The target was a MarR family transcriptional regulator from Vibrio.

Target sequence: MKQSRLRDNHKPIYAILWLLERSGGPDKPVPSSTLANLIERSVMTYELNRKNYNRTCRTLVEHGMLARIRDSHNGRVFFNLTDKSREIAEQCFLDVFNMPLEAFLRGE

Starting nanobody (VHH), numbered sequentially: EVQLVESGGGLVQPGGSLRLSCTASGMISAIFTMGWYRQAPGNQRELAATITILGATYYADSVKGRFTISRDKNTVYLQMNSLKPEDTAVYYCHLIDIRFGAGGIHYWGQGTQVTVSS

Here is the predicted structure of the unmutated complex.
Amino acid sequence: MKQSRLRDNHKPIYAILWLLERSGGPDKPVPSSTLANLIERSVMTYELNRKNYNRTCRTLVEHGMLARIRDSHNGRVFFNLTDKSREIAEQCFLDVFNMPLEAFLRGE
Amino acid sequence: EVQLVESGGGLVQPGGSLRLSCTASGMISAIFTMGWYRQAPGNQRELAATITILGATYYADSVKGRFTISRDKNTVYLQMNSLKPEDTAVYYCHLIDIRFGAGGIHYWGQGTQVTVSS
């Protein structure tokens, strides 16, 4: 139960981070607010629960599945994939969107 | 629903240039790809170029180096240089709007004719 919920809740996070990494190049941390907005507008049929989103991100960081970066100037939080989450990110994109990422990037 | 409005086609001599544009309007998600397909008489429709919301591009080998795709918000441009008679086709604007669980939703323009001849 706990493992299944974590996999389901994490898939949109990995899918969108992977898309952004493949689209804009590696080593570009994504603001947490940007990630949440993209999930809400592309994955959810109703408003994203930001408390649940924040809790999921914390759990993924604790398990080494997200890298968390905090901007020391303004306190904004950013995320990147880790090597662990990159290993499964392609399948997460497919599971979430029912479309291979390469086909989407190629416009196929 | 998304509408695609194309412009810029026409008749041009070999070696000439044309610039196509396509503007998307309507209910588009935050994540989409735009691009151009083309169809010559007697052939299947084929991909020419694509660009993602973040600017990553893909080109078919037959146009690489001669065509340049670019995007400004919901408008995509195809700069076509060094045109050859083989580039004669109807060019279709294409958009994939991506949503959870639904796969990509494909939208097509009505097409604009490009003719390359003497």

No experimental measurements were used, and all structures and binding effects were computational predictions.

## Mutant 1: L54S, F100Y

For binding to the target, L54S with F100Y was predicted to be very harmful. Binder Leu54 (CDR2) had packed against target Leu20 and Ser23, while binder Phe100 (CDR3) had contacted target Val43 and Val96 and made a backbone hydrogen bond with Ser42. The mutant could not be placed reliably. Both mutations added hydroxyls near nonpolar surface, but their effects were inseparable.

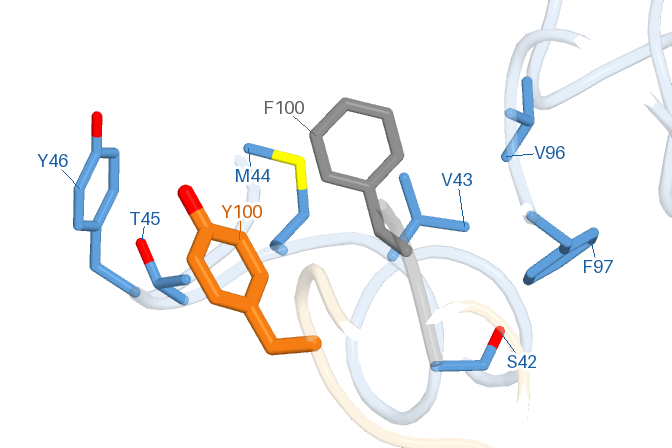
F100Y overlaid on the baseline pose near target Ser42, Val43 and Val96, with the old side chain gray, the new orange and target residues blue. The close-ups each come from a single predicted structure, whose polar contacts are dashed; the description keeps to bonds found in a majority of the models.

## Mutant 2: I28V, G103S

I28V and G103S in the binder were expected to lower affinity sharply. Binder Ile28 (CDR1) had only grazed target Arg41, whereas binder Gly103 (CDR3) had formed a backbone hydrogen bond with target Phe97. No dependable pose emerged. Serine may have crowded this close backbone approach, although I28V could also have contributed.

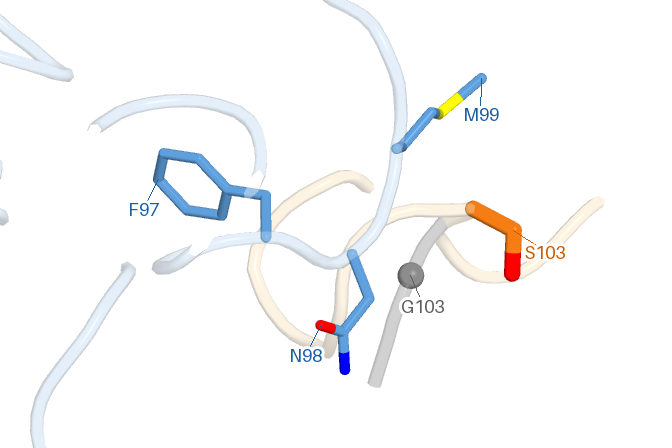
G103S overlaid on the baseline pose beside target Phe97, Asn98 and Met99.

## Mutant 3: I98Y

The binder carrying I98Y fell far below the baseline in predicted binding. Binder Ile98 (CDR3) had nestled against target Phe93, Phe97 and Phe104, and the mutant's placement was uncertain. This aromatic cluster apparently fitted isoleucine closely, accommodating a larger, hydroxyl-bearing ring poorly.

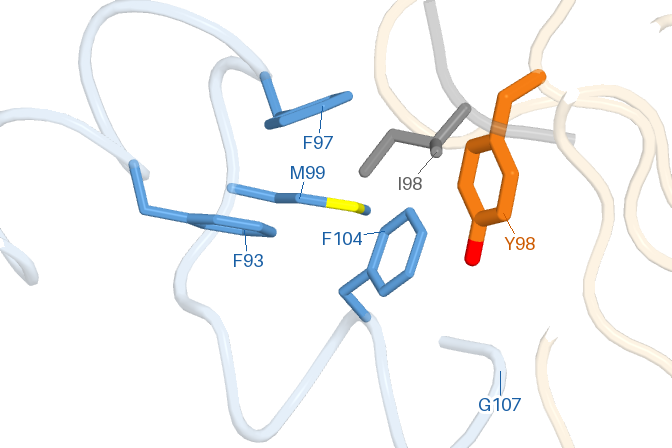
I98Y with target Phe93, Phe97, Met99 and Phe104.

## Mutant 4: R99L

For predicted binding, R99L was highly detrimental. Binder Arg99 (CDR3) had touched target Ser42 and Phe97 only lightly, yet the leucine mutant had no reliable pose. Such marginal contacts did not explain the loss.

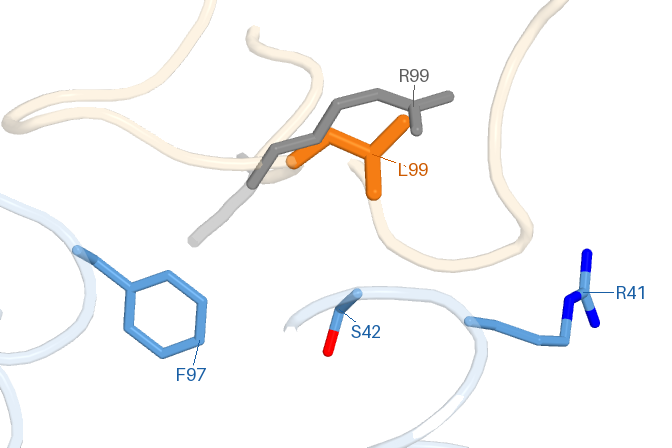
R99L overlaid on the baseline pose near target Arg41, Ser42 and Phe97.

## Mutant 5: T52S

T52S was expected to reduce affinity greatly. Binder Thr52 (CDR2) had rested against target Leu105, and the mutant could not be positioned with confidence. Serine retains the hydroxyl but lacks threonine's methyl group, suggesting that nonpolar packing or the branched shape mattered here.

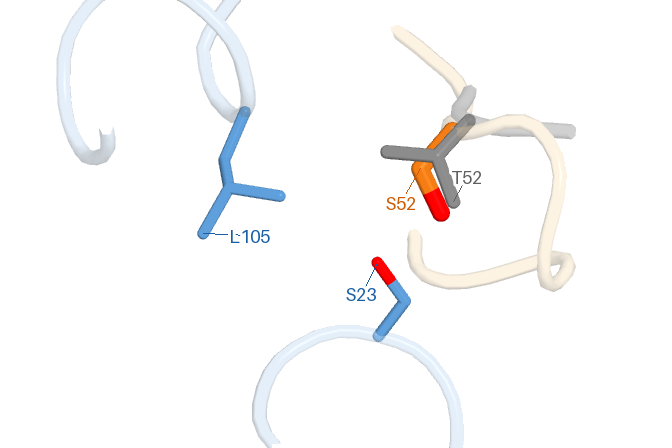
T52S overlaid on the baseline pose near target Ser23 and Leu105.

## Mutant 6: T33N, L54P

The binder carrying T33N and L54P outperformed the baseline in predicted binding and replaced it. Like threonine, binder Asn33 (CDR1) packed against target Phe104 and hydrogen-bonded to its backbone. Binder Pro54 preserved leucine's contacts with target Leu20 and Ser23. These unchanged contacts left the gain unexplained. Proline may have stiffened CDR2, or the amide may have suited the target backbone better.

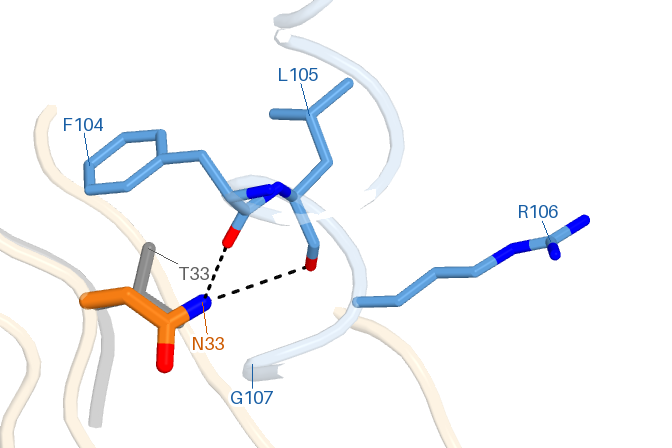
T33N with target Phe104, Leu105, Arg106 and Gly107.

## Mutant 7: I98L, R99Y

For binding to the target, I98L with R99Y was predicted to be severely damaging. Binder Ile98 had packed against target Met99 and the phenylalanine cluster, while binder Arg99 had skimmed target Arg41, Ser42, Val96 and Phe97. No trustworthy pose was obtained. Leucine retained hydrophobicity but altered the branching; since both positions had already proved sensitive, either mutation could have been responsible.

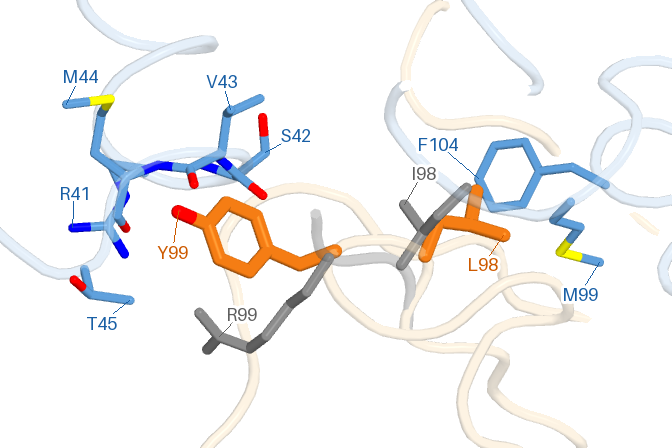
I98L and R99Y overlaid on the baseline pose near target Arg41, Ser42, Met99 and Phe104.

## Mutant 8: T52N, I96V

T52N and I96V were expected to weaken affinity considerably. Binder Asn52 exchanged threonine's packing against target Leu105 for a hydrogen bond to Ser23. In CDR3, the shorter binder Val96 kept target Met99 but lost isoleucine's contacts with Phe104, Gly107 and Glu108. The new hydrogen bond apparently could not compensate for the combined loss of packing.

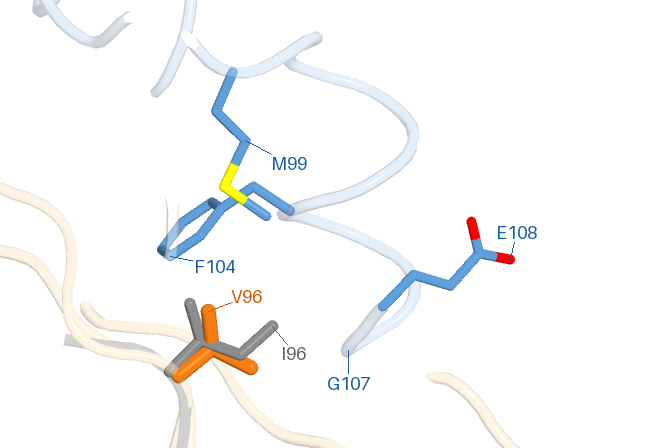
I96V with target Met99, Phe104, Gly107 and Glu108.

## Mutant 9: F100W

The binder carrying F100W roughly matched the baseline in predicted binding and was not retained. Binder Trp100 kept phenylalanine's contacts with target Val43 and Val96 and the backbone hydrogen bond with Ser42, and additionally reached Pro12. The site evidently had room for a larger ring without rewarding it.

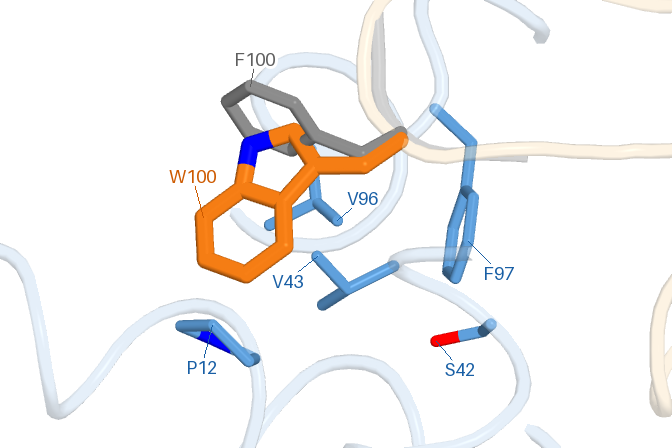
F100W with target Pro12, Ser42, Val43 and Val96.

## Mutant 10: G104S

For predicted binding, G104S was strongly unfavorable. Binder Gly104 (CDR3) had merely brushed target Met99, and the mutant lacked a credible pose. That contact explained little, but glycine permits backbone angles unfavorable for serine, which this loop may have needed.

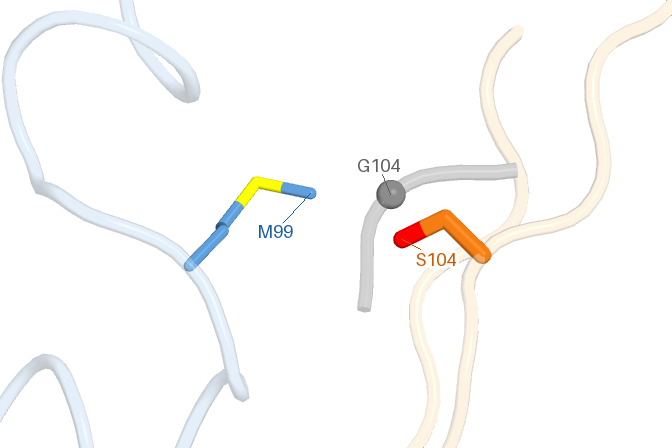
G104S beside target Met99.

## Mutant 11: Y58Q, G101T

Y58Q and G101T were expected to lower affinity substantially. Binder Tyr58 (CDR2) had lain against target Arg106, and binder Gly101 (CDR3) had shared a backbone hydrogen bond with target Val96. The mutant's pose was unresolved. Removing an aromatic face from the arginine and restricting the loop with a branched residue were both plausible causes.

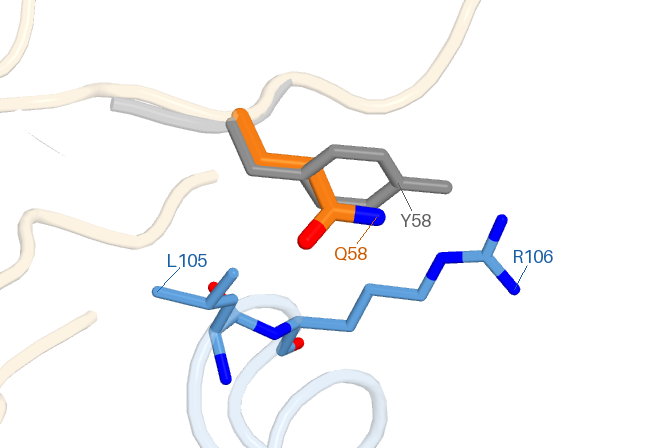
Y58Q overlaid on the baseline pose near target Leu105 and Arg106.

## Mutant 12: A30G, H106R

The binder carrying A30G and H106R surpassed the baseline in predicted binding and was carried forward. Binder Ala30 (CDR1) had packed against target Arg41, whereas glycine only grazed Arg41 and Leu38. In CDR3, binder Arg106 turned histidine's faint contact with target Glu108 into a hydrogen bond to that residue's backbone. Binder Thr50 gained a hydrogen bond to the backbone of target Arg106, and binder Ile96 lost its packing against target Glu108. A long, positive side chain plausibly suited the target's acidic end, although neither mutation was tested alone.

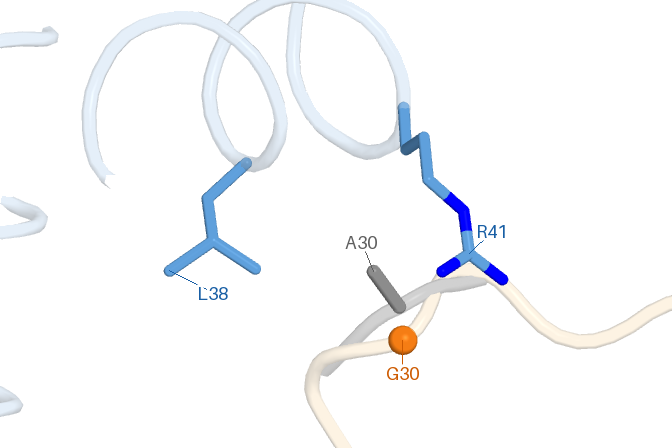
A30G with target Leu38 and Arg41.

## Mutant 13: F100N

For binding to the target, F100N was predicted to be essentially inconsequential, and the baseline was kept. Binder Asn100 packed against target Met44, giving up phenylalanine's contacts with Val43 and Val96 and the backbone bond with Ser42. Binder Gly101 lost its bond to target Val96, while binder Arg99 settled against target Ser42. Together with F100W, this suggested that the position tolerated quite different side chains, perhaps through local rearrangement.

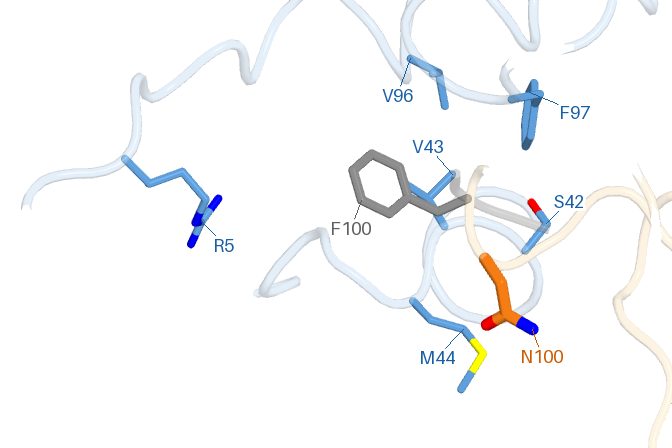
F100N with target Ser42, Val43, Met44 and Val96.

## Mutant 14: N33V, P54S

N33V and P54S were expected to diminish affinity markedly. Binder Asn33 had hydrogen-bonded to the backbone of target Phe104 and Leu105 and packed against Phe104 and Gly107; valine, lacking polar side-chain atoms, kept only the Phe104 packing. Binder Ser54 traded proline's packing against target Leu20 and Ser23 for a hydrogen bond to Ser23, and binder Thr50 gained one to the target Leu105 backbone. These bonds seemingly failed to offset the losses, which could not be apportioned between the mutations.

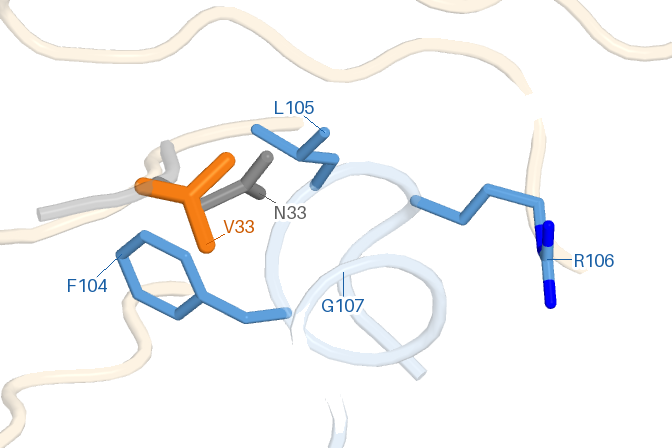
N33V with target Phe104, Leu105 and Gly107.

## Mutant 15: A102T

The binder carrying A102T exceeded the baseline in predicted binding and became the new baseline. Binder residue 102 (CDR3) made only glancing contact with target Phe97 as either alanine or threonine, so contacts did not account for the gain. The branched side chain might have steadied this glycine-rich loop.

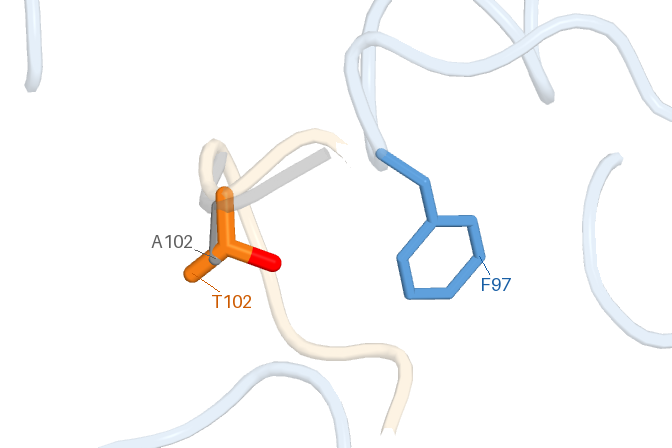
A102T beside target Phe97.

## Mutant 16: N33D, F100W

For predicted binding, N33D with F100W was very harmful. Binder Asn33 had hydrogen-bonded to the target Phe104 and Leu105 backbone, while binder Phe100 had contacted target Leu6, Ser42, Val43 and Val96. No convincing pose remained. Because F100W had been neutral on an earlier baseline, N33D was the likelier cause: charged aspartate cannot donate side-chain hydrogen bonds to backbone carbonyls.

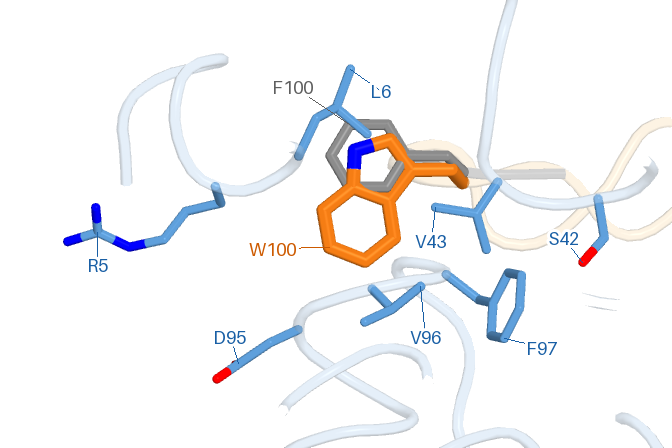
F100W overlaid on the baseline pose near target Leu6, Ser42, Val43 and Val96.

## Mutant 17: I98R, R106E

I98R and R106E were expected to lower affinity steeply. Binder Arg98 still packed against target Phe97, Met99 and Phe104 and hydrogen-bonded to the Phe104 and Glu108 backbone, but lost Phe93. Binder Glu106 lost arginine's bond to target Glu108 and made no persistent contact. Binder Phe100 gained packing, whereas binder Ile31 lost target Ser42, and binder Asn33 lost its target Phe104 packing and Leu105 bond. Placing charge in the hydrophobic cluster and an acid near the target's acidic end may both have been costly.

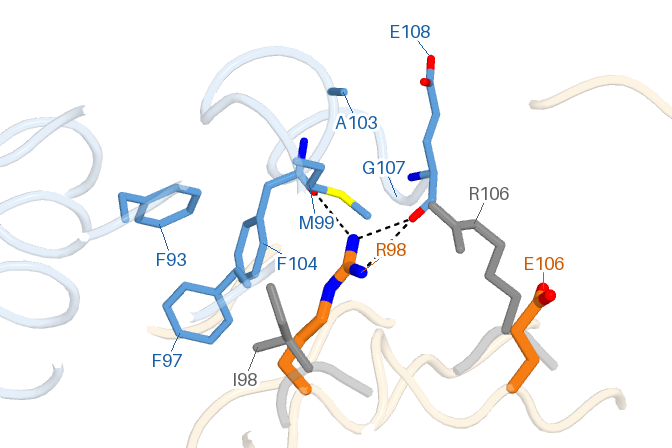
I98R and R106E with target Phe93, Phe97, Phe104 and Glu108.

## Final design and target preferences

Mutant 15, combining A30G, T33N, L54P, A102T and H106R, was the best design, with a confidently modelled interface and far better predicted binding than the starting nanobody.

Final sequence: EVQLVESGGGLVQPGGSLRLSCTASGMISGIFNMGWYRQAPGNQRELAATITIPGATYYADSVKGRFTISRDKNTVYLQMNSLKPEDTAVYYCHLIDIRFGTGGIRYWGQGTQVTVSS

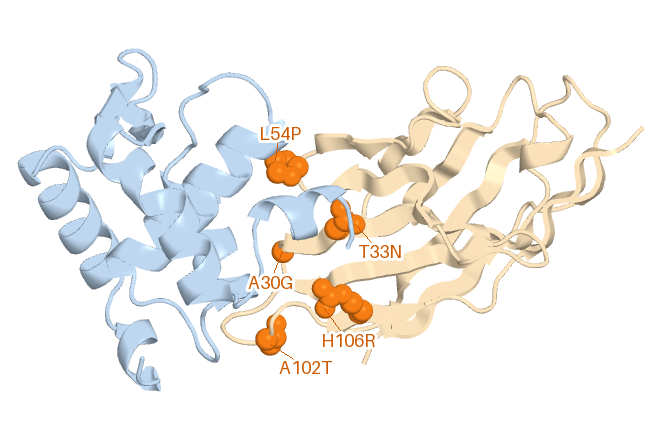
The final complex, with the target pale blue, the binder pale orange and side chains differing from the start as orange spheres.

The predictions favored compact hydrophobic side chains against the target's nonpolar helical surfaces: binder Ile98 at target Phe93, Phe97 and Phe104, binder Ile96 at target Met99 and Phe104, and binder Thr52 at target Leu105. Binder Ile31, against target Ile16 and Leu19, was never varied. Binder Tyr58 and Pro54 supplied packing against target Arg106 and Ser23, respectively.

The target's C-terminal backbone appeared to favor hydrogen-bond donors, provided by binder Asn33, Tyr37 and Arg106, although these were not assessed individually. In CDR3, the predictions favored keeping Arg99, Thr102 and Gly104, probably along with Gly101 and Gly103, whose backbones bonded to target Val96 and Phe97. Binder position 100 was comparatively permissive.

Changes to avoid, on these predictions, were replacing binder Ile98, trimming Thr52 and adding side chains to those glycines. Paired mutations also argued, less conclusively, against acids at binder positions 33 and 106, valine at 33, and trading CDR2 packing for a hydrogen bond to target Ser23.